A minibinder on the helical face of a MazG-like domain

The surface covered by the binder was a helical face of an NTP pyrophosphohydrolase MazG-like domain-containing protein from Bacillota. Leucines, threonines and a tyrosine formed its largely nonpolar middle, with charged residues on either side and a cluster of glutamates toward one end. The structures and effects on binding described here were computed estimates, presumably reasonable but never measured.

Target sequence: MKELQAYTKDYQKEMGWEINSDNYAKSRESLLNNYLLLTTEVAEVAEELRKAFNFTQSKVQEGMDENEAFLIAKESIKQDIGKELADCLAYLLKFYNYFDIDLEESFYEKMLEVRVRKNKDL

Starting binder sequence: GKYVSRFKDDDIYVAVRPDDDFGEIVVNVLYVDGDEITLFIFYFDDDDDLTDEEVAEKAIDEVREYVKNN

Co-folded model of the target and the binder:
């Protein structure tokens, strides 16, 4: 994960896509705008799921077994949902890099915290 | 992701994009008011003659009306 984060930082800098850090006003606008764009990528994941569910329902109406139909549907969206999930990760990495947070370290620290919690409401 | 048209009106941030698979225009709106940030998502039918900017204005108007009444 550290190499992926470093690659993404360099790539986003080259493309001029970094969250702006010049001053409060520019950072605020950039943070809000990039959060908005992250939400659009999350919504696109849901739209891929909607495609799979509609495909499944369509095949069941034609007489196919529901579990068989969904296996086909799942495979049919695999490439596209993978691209949307990668876009989500890229936007998350903009925030990690803006706040100078190591993704891998922070993720494992959070997972350890969750594991030791008595109440497992995430 | 798909190409997204972006618009802004004061502290209202708007992203407009097509969803051709369902014949819809999807609009994400961030409404920023003081210490609150609210996300709205609209699904409009893609059968009118509206530009992305006109769709954004429609979504902004709906958000302002919602906030005014709540």
């Amino acid at each position: 994960m550290k190499e992926l984060q470093a690659y993404t930082k360099d790539y986003q800098k080259e493309m001029g896509w970094e969250i702006n850090s010049d001053n409060y006003a520019k950072s605020r606008e950039s943070l809000l705008n990039n959060y908005l764009l992250l939400t659009t990528e999350v919504a696109e994941v849901a739209e891929e799921l909607r495609k799979a569910f509609n495909f499944t329902q369509s095949k069941v109406q034609e007489g196919m077994d529901e579990n068989e139909a969904f296996l086909i549907a799942k495979e049919s969206i695999k490439q596209d949902i993978g691209k949307e999930l990668a876009d989500c990760l890229a936007y998350l990495l903009k925030f990690y890099n803006y706040f100078d947070i190591d993704l891998e370290e922070s993720f494992y620290e959070k997972m350890l915290e969750v594991r030791v919690r008595k109440n497992k409401d995430l | 992701g798909k190409y997204v048209s972006r618009f802004k009106d004061d502290d209202i941030y708007v992203a407009v994009r097509p969803d051709d698979d369902f014949g819809e225009i999807v609009v994400n709106v961030l409404y920023v008011d003081g210490d609150e940030i609210t996300l709205f998502i609209f699904y409009f039918d893609d059968d009118d003659d509206l530009t992305d900017e006109e769709v954004a204005e429609k979504a902004i108007d709906e958000v302002r009306e919602y906030v005014k009444n709540n």

The 70-residue binder laid its strands against this face. Its Y13, A15, L30, V32 and I37 covered the patch formed by target L32, Y35 and L36, while its N28 and L39 met target T39. Around them, binder K8, D11, R17, D21 and E24 formed salt bridges. Each mutant was made from the running best, initially this design, and its substitutions were carried forward only if it was superior by the score.

The mutant R17L, D21S, E24V was strongly disfavored by the calculation. Binder R17 had paired with target E44 and E47, and binder E24 with target R50. The leucine settled on target T40 and A43, the valine hardly reached R50, and the serine traded a salt bridge to target K51 for a hydrogen bond to E47. Stripping charges from this charged region probably cost more than the new contacts returned.

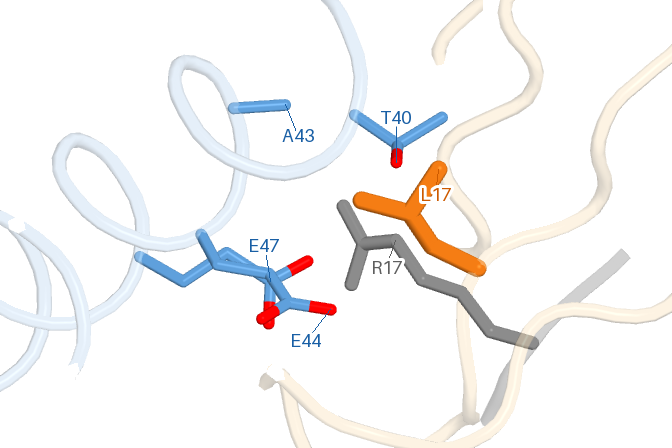
Binder R17L beside target T40, A43, E44 and E47, with the old side chain gray, the new one orange and target residues blue. Here and below, any dashes link polar atoms that lie close in one sampled model; the text goes by what most predictions agree on, which may be fewer bonds.

With Y13F, D46A and V55A, predicted binding was weaker. Without its hydroxyl, the binder's ring stayed on target L32 but shifted from E29 to N33, and the backbone of binder G1 lost its hydrogen bond to target D87. Binder positions 46 and 55 made no lasting target contact, so any effect of theirs was presumably indirect.

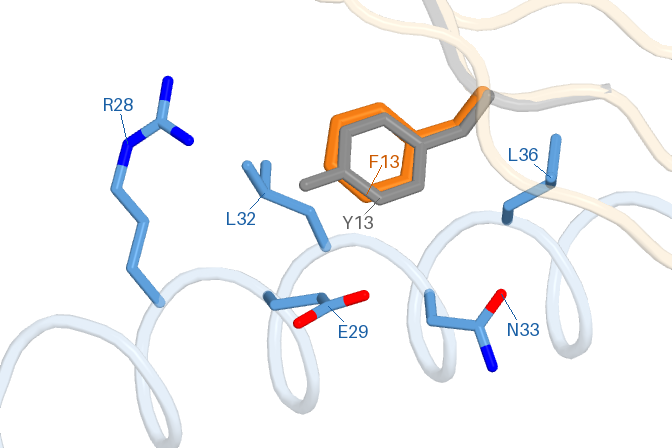
Binder Y13F among target R28, E29, L32, N33 and L36.

Together, V4T, F22V and V26E were predicted to impair binding severely. Binder F22 had rested against target R50 and K51, whereas both original valines only grazed the surface. No reliable pose emerged for the mutant. Valine may have been too small to replace the ring, and the new glutamate may have been repelled by target E47.

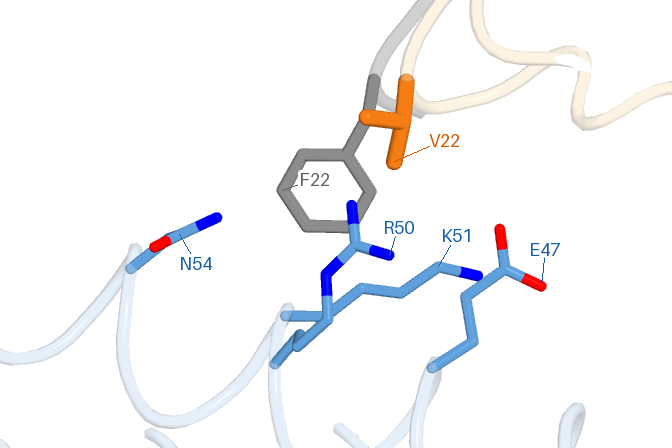
Binder F22V with target E47, R50, K51 and N54.

The combination E24V, V29T and V32M was far inferior by the score, and could not be placed on the target with confidence. Binder E24 had bridged to target R50, V29 had brushed target L36, and V32 had lain against target L32. The missing charge, a more polar strand or the longer methionine could each have contributed.

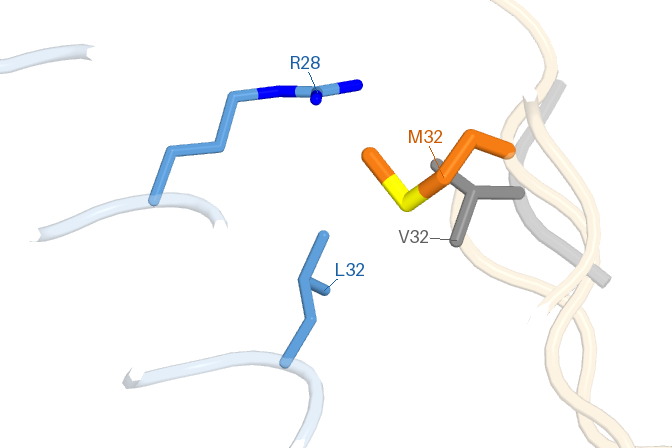
Binder V32M next to target R28 and L32.

The calculation disfavored G1H, R6L and V14L. The histidine found no stable contact to replace the glycine's backbone hydrogen bond to target D87. Binder L6 kept the arginine's contact with target L37 but not N33, and L14 remained at the fringe of target L36. Binder Y13 gained a hydrogen bond to target R28, but D11 lost its salt bridge there, so the cost may have lain among the polar contacts.

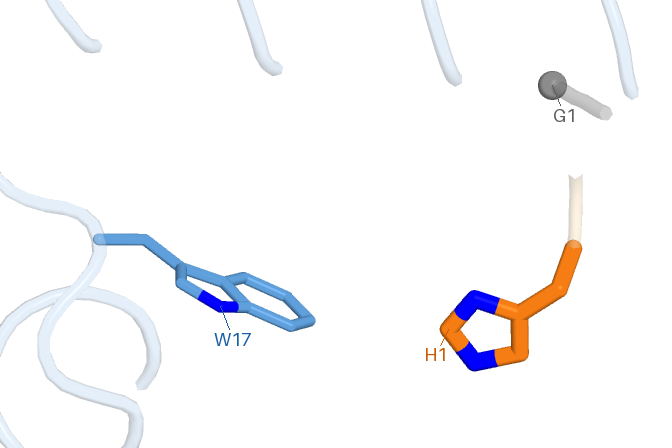
Binder G1H and target W17, with the old binder laid onto the new pose.

Predicted binding was much weaker with Y13H, N28K and L30F. Binder Y13 had covered target E29 and L32, N28 had hydrogen-bonded to the side chain and backbone of target T39, and L30 had fitted against target Y35 and L36. The mutant's pose was uncertain, but lysine cannot both donate and accept hydrogen bonds as an amide does, and phenylalanine may have crowded the center.

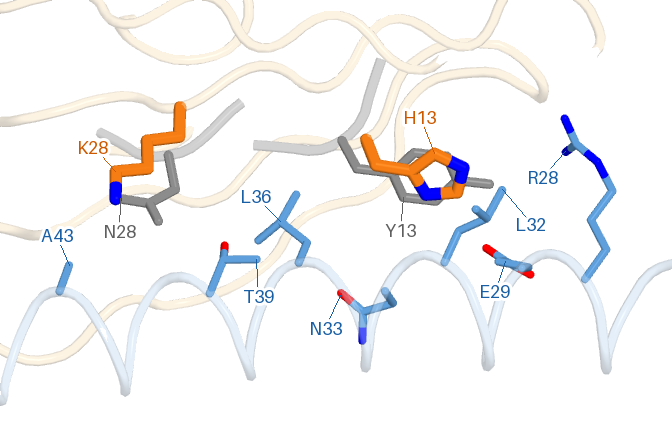
Binder Y13H and N28K with target residues including E29, L32, L36 and T39.

The substitutions K2S, D11E and Y13F were predicted to be harmful as a set. Binder E11 preserved the salt bridge to target R28, and F13 still lay on target E29 and L32. Binder position 2 merely exchanged a glancing contact with target E44 for one with L37. The contacts did not explain the decline.

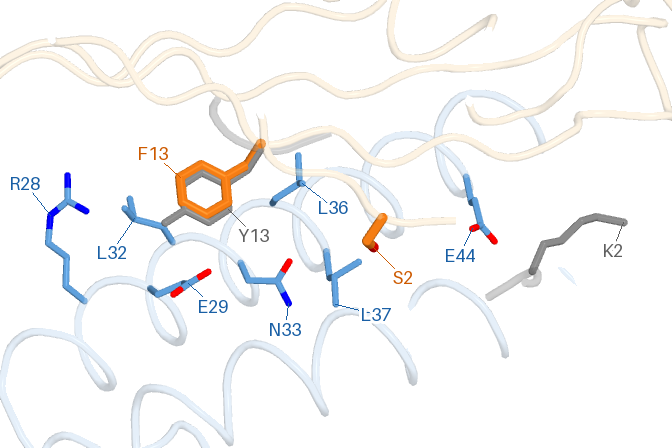
Binder Y13F and K2S with target residues including E29, L32, L37 and E44.

A mutant carrying V26R, N28Q and L30W was heavily disfavored, and the calculation gave it no dependable pose. All three substitutions enlarged side chains along one face of the binder's third strand, where N28 had met target T39 and T40, and L30 target Y35 and L36. The added bulk plausibly kept the sheet from seating on the helix.

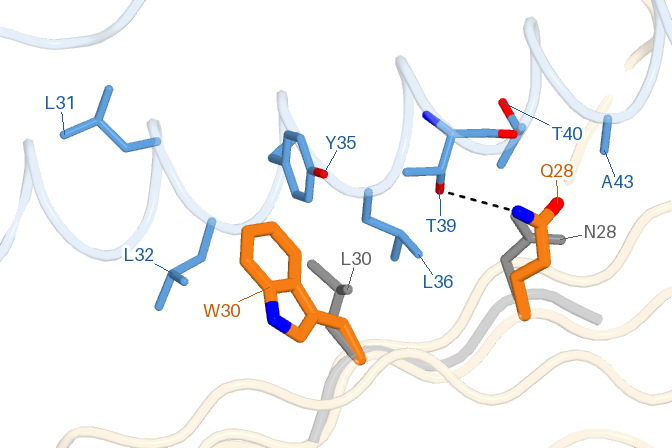
Binder N28Q and L30W with target residues including Y35, L36, T39 and T40.

R6E, R17K and N28Q were predicted to impair binding greatly. Binder E6 stayed on target L37 and hydrogen-bonded to N33. Binder K17 kept the salt bridge to target E47 but only leaned on E44, and Q28 held the side chain of target T39 while losing its backbone. Chemically conservative substitutions may thus have spoiled the polar geometry, although the charge reversal at position 6 could have shared the blame.

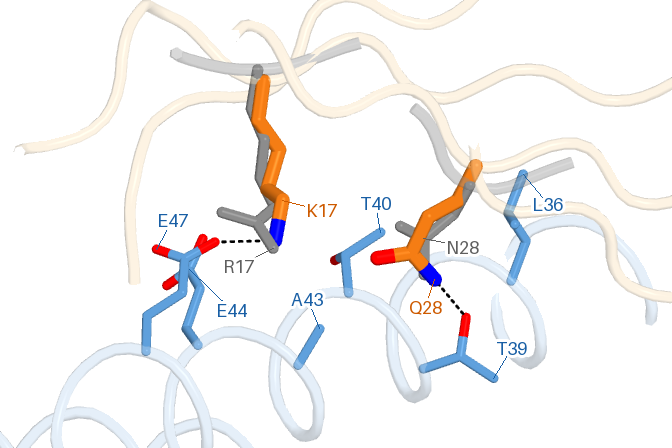
Binder R17K and N28Q facing target L36, T39, T40, A43, E44 and E47.

The mutant R6Q, D19T, L39I was inferior by the score. Binder Q6 retained target L37 but let go of N33, and the branched I39 contacted target Y35 instead of T39. Threonine removed a binder negative charge from beside target E47, which also gained a hydrogen bond from binder Y43. Any electrostatic relief was apparently outweighed, perhaps by the altered packing.

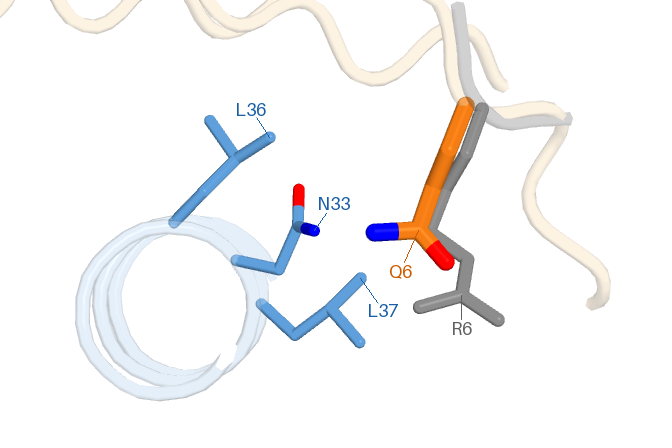
Binder R6Q beside target N33, L36 and L37.

With K2S, R6M and D19N, predicted binding was stronger, and this mutant became the running best. Binder D19 had held a negative charge close to target E47, whereas the neutral, similarly shaped N19 lay against that glutamate. Binder M6 covered target N33 and L37 as arginine had, but without a charge, and S2, like the lysine, only skimmed target E44. Less repulsion and a more nonpolar partner for L37 were both plausible causes, though neither was isolated.

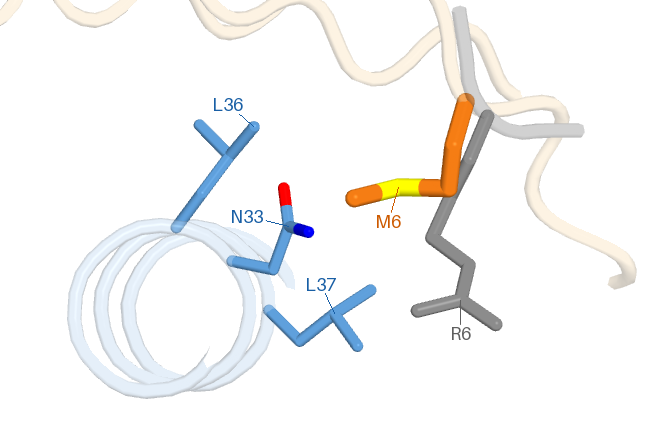
Binder R6M beside target N33, L36 and L37.

Adding D11E, Y13F and E57D was predicted to be harmless but no help, so the running best stood. Binder E11 maintained the salt bridge to target R28, F13 stayed on target L32 while leaving N33, and position 57 remained out of contact. In this setting the tyrosine hydroxyl appeared dispensable.

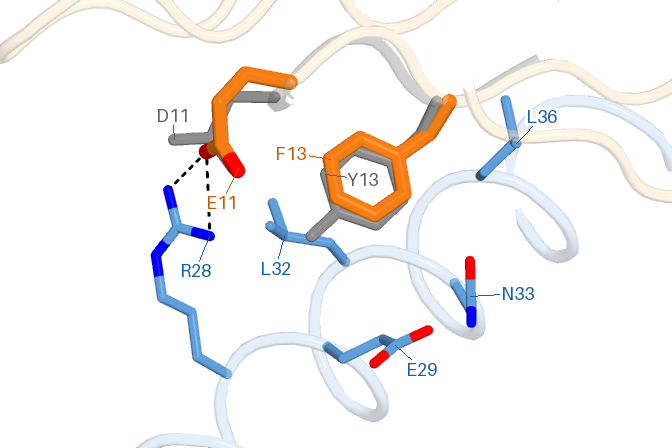
Binder Y13F and D11E among target R28, E29, L32, N33 and L36.

The calculation favored M6L, D11E and F44Y, and all three were carried forward. Binder L6 gave up target N33 but kept L37, a natural nonpolar match. Binder E11 still paired with target R28, and Y13 left target N33 and hydrogen-bonded to that same arginine. Binder Y44 had no persistent target contact. Since L6 and E11 had each appeared in rejected mutants, the gain may have depended on the combination or on an indirect effect of Y44.

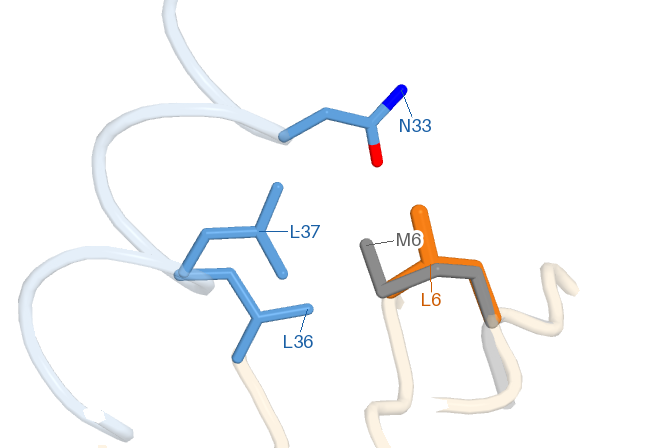
Binder M6L beside target N33, L36 and L37.

Y13F, T38R and F42P made predicted binding far weaker. Binder Y13 had engaged target R28 and L32, but F13 held neither. The binder also lost a backbone hydrogen bond from S2 to target E44 and the contact of V4 with target L37. Binder positions 38 and 42 had no regular target partner before or after, but proline lacks the backbone hydrogen used in strand pairing and may have distorted the sheet.

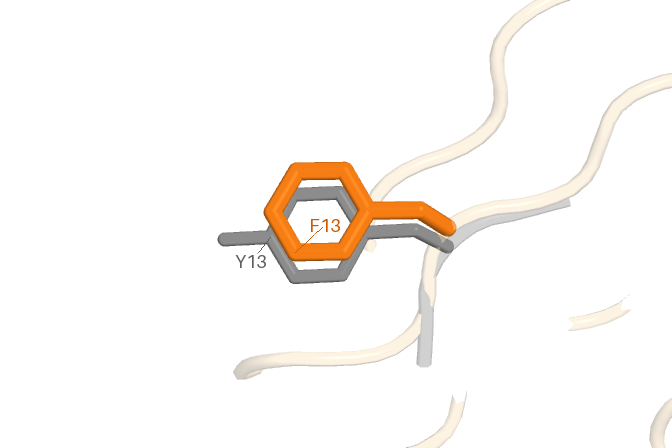
Binder Y13F, with the old binder laid onto the new pose and no target residue near enough to draw.

The set V14T, F22I and L30I was predicted to be very harmful. Binder I22 kept target K51 but exchanged R50 for E47, I30 added target L32 to Y35 and L36, and T14 stayed marginal. Despite new hydrogen bonds to target T40 and E47, the links from binder K8 to target E29 and from Y13 to target R28 disappeared. The changed side-chain shapes may have shifted the sheet at the expense of that end.

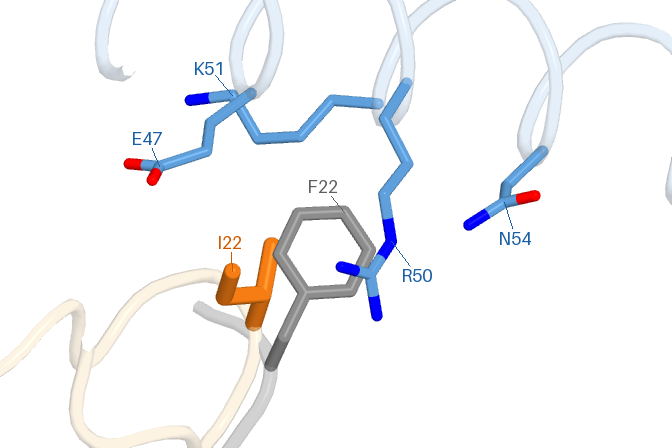
Binder F22I with target E47, R50, K51 and N54.

By the score, G1Y, V4D and V14Y gave an inferior mutant. Binder Y1 lay on target L37 in place of the glycine's bond to target D87, D4 lost the valine's hold on L37, and Y14 scarcely met target L36. Binder L6 also left L37, while S2 and K8 lost their polar links. A bulky terminus and a charge beside a leucine probably suited this edge poorly.

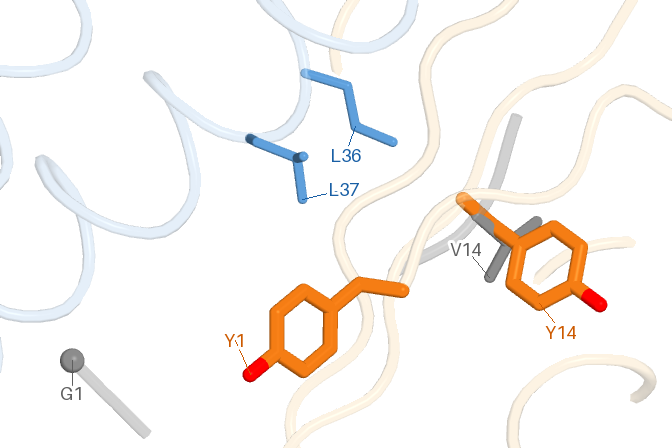
Binder G1Y and V14Y near target L36 and L37, with the old binder laid onto the new pose.

S2K, V4E and L39Q were strongly disfavored by the calculation. Binder K2 reached target W17 but lost the backbone bond to target E44. Binder E4 hydrogen-bonded to target T40, yet brought its charge close to target E41 and E44, and Q39 left target T39 to bond with Y35. Binder R17 gained a salt bridge as K8 lost one. Repulsion and the loss of a nonpolar side chain likely outweighed the new bonds.

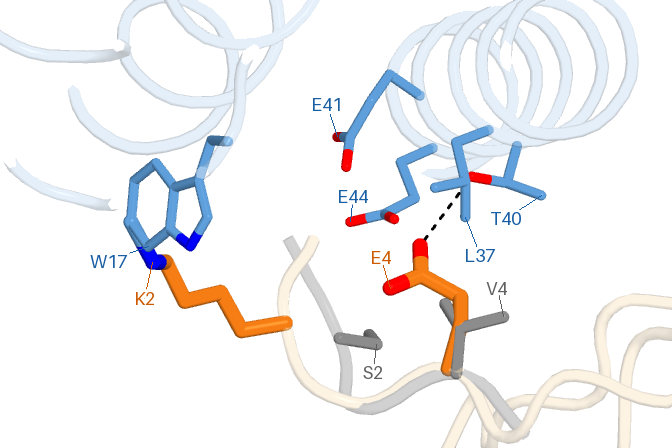
Binder V4E and S2K with target W17, L37, T40, E41 and E44.

R17H, L30A and L39N were predicted to impair binding sharply. Binder H17 replaced the salt bridge to target E47 with a hydrogen bond, A30 was almost out of reach of target Y35 and L36, and N39 moved from target T39 to Y35. Binder K8, Y13 and N28 also lost polar contacts. A thinner nonpolar center and the missing positive charge were both likely costs.

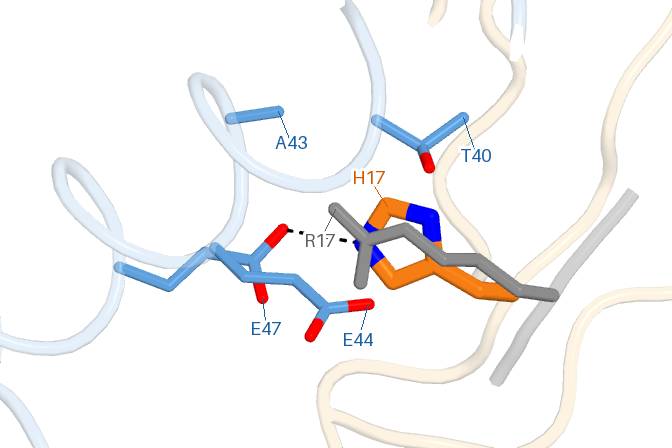
Binder R17H beside target T40, A43, E44 and E47.

The best design overall was the one produced by M6L, D11E and F44Y, which differed from the start by K2S, R6L, D11E, D19N and F44Y. Its predicted binding was far stronger than that of the starting design, and its interface was modelled with confidence.

Final binder sequence: GSYVSLFKDDEIYVAVRPNDDFGEIVVNVLYVDGDEITLFIFYYDDDDDLTDEEVAEKAIDEVREYVKNN

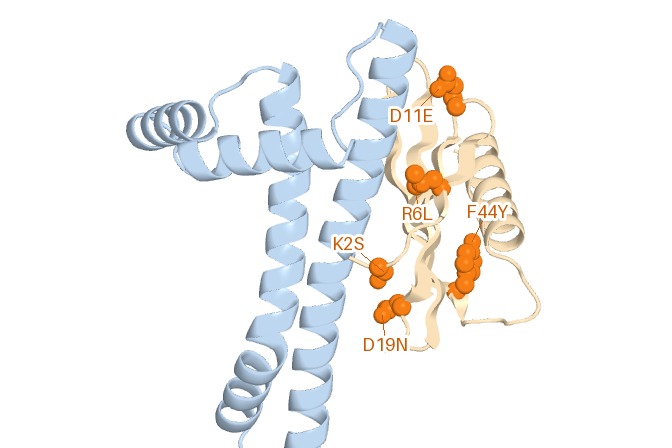
The whole final complex, with the target pale blue, the binder pale orange and the side chains that differ from the start as orange spheres.

For this target, the predictions favored a center of modestly sized nonpolar side chains: binder V4 and L6 on target L37, A15 and L30 on target L36, V32 and the ring of Y13 on target L32, and L39 on target T39, which also took a hydrogen bond from the short amide of binder N28. Around the center they favored complementary charges, with binder K8, E11, R17, D21 and E24 facing target E29, R28, E47, K51 and R50, respectively. The preferred binder also had an aromatic F22 across target R50 and K51, a neutral N19 beside target E47, and small residues at positions 1 and 2 that bonded through their backbones.

The calculation disfavored mutants that enlarged, shrank or reshaped binder L30, lengthened N28, removed the charge of R17 or E24, put an acid at position 4, made position 39 polar or placed proline in a strand. Because substitutions always came in groups, these preferences were inferences about single positions. The predicted gains came from keeping the center and its surrounding salt bridges while adjusting the edges.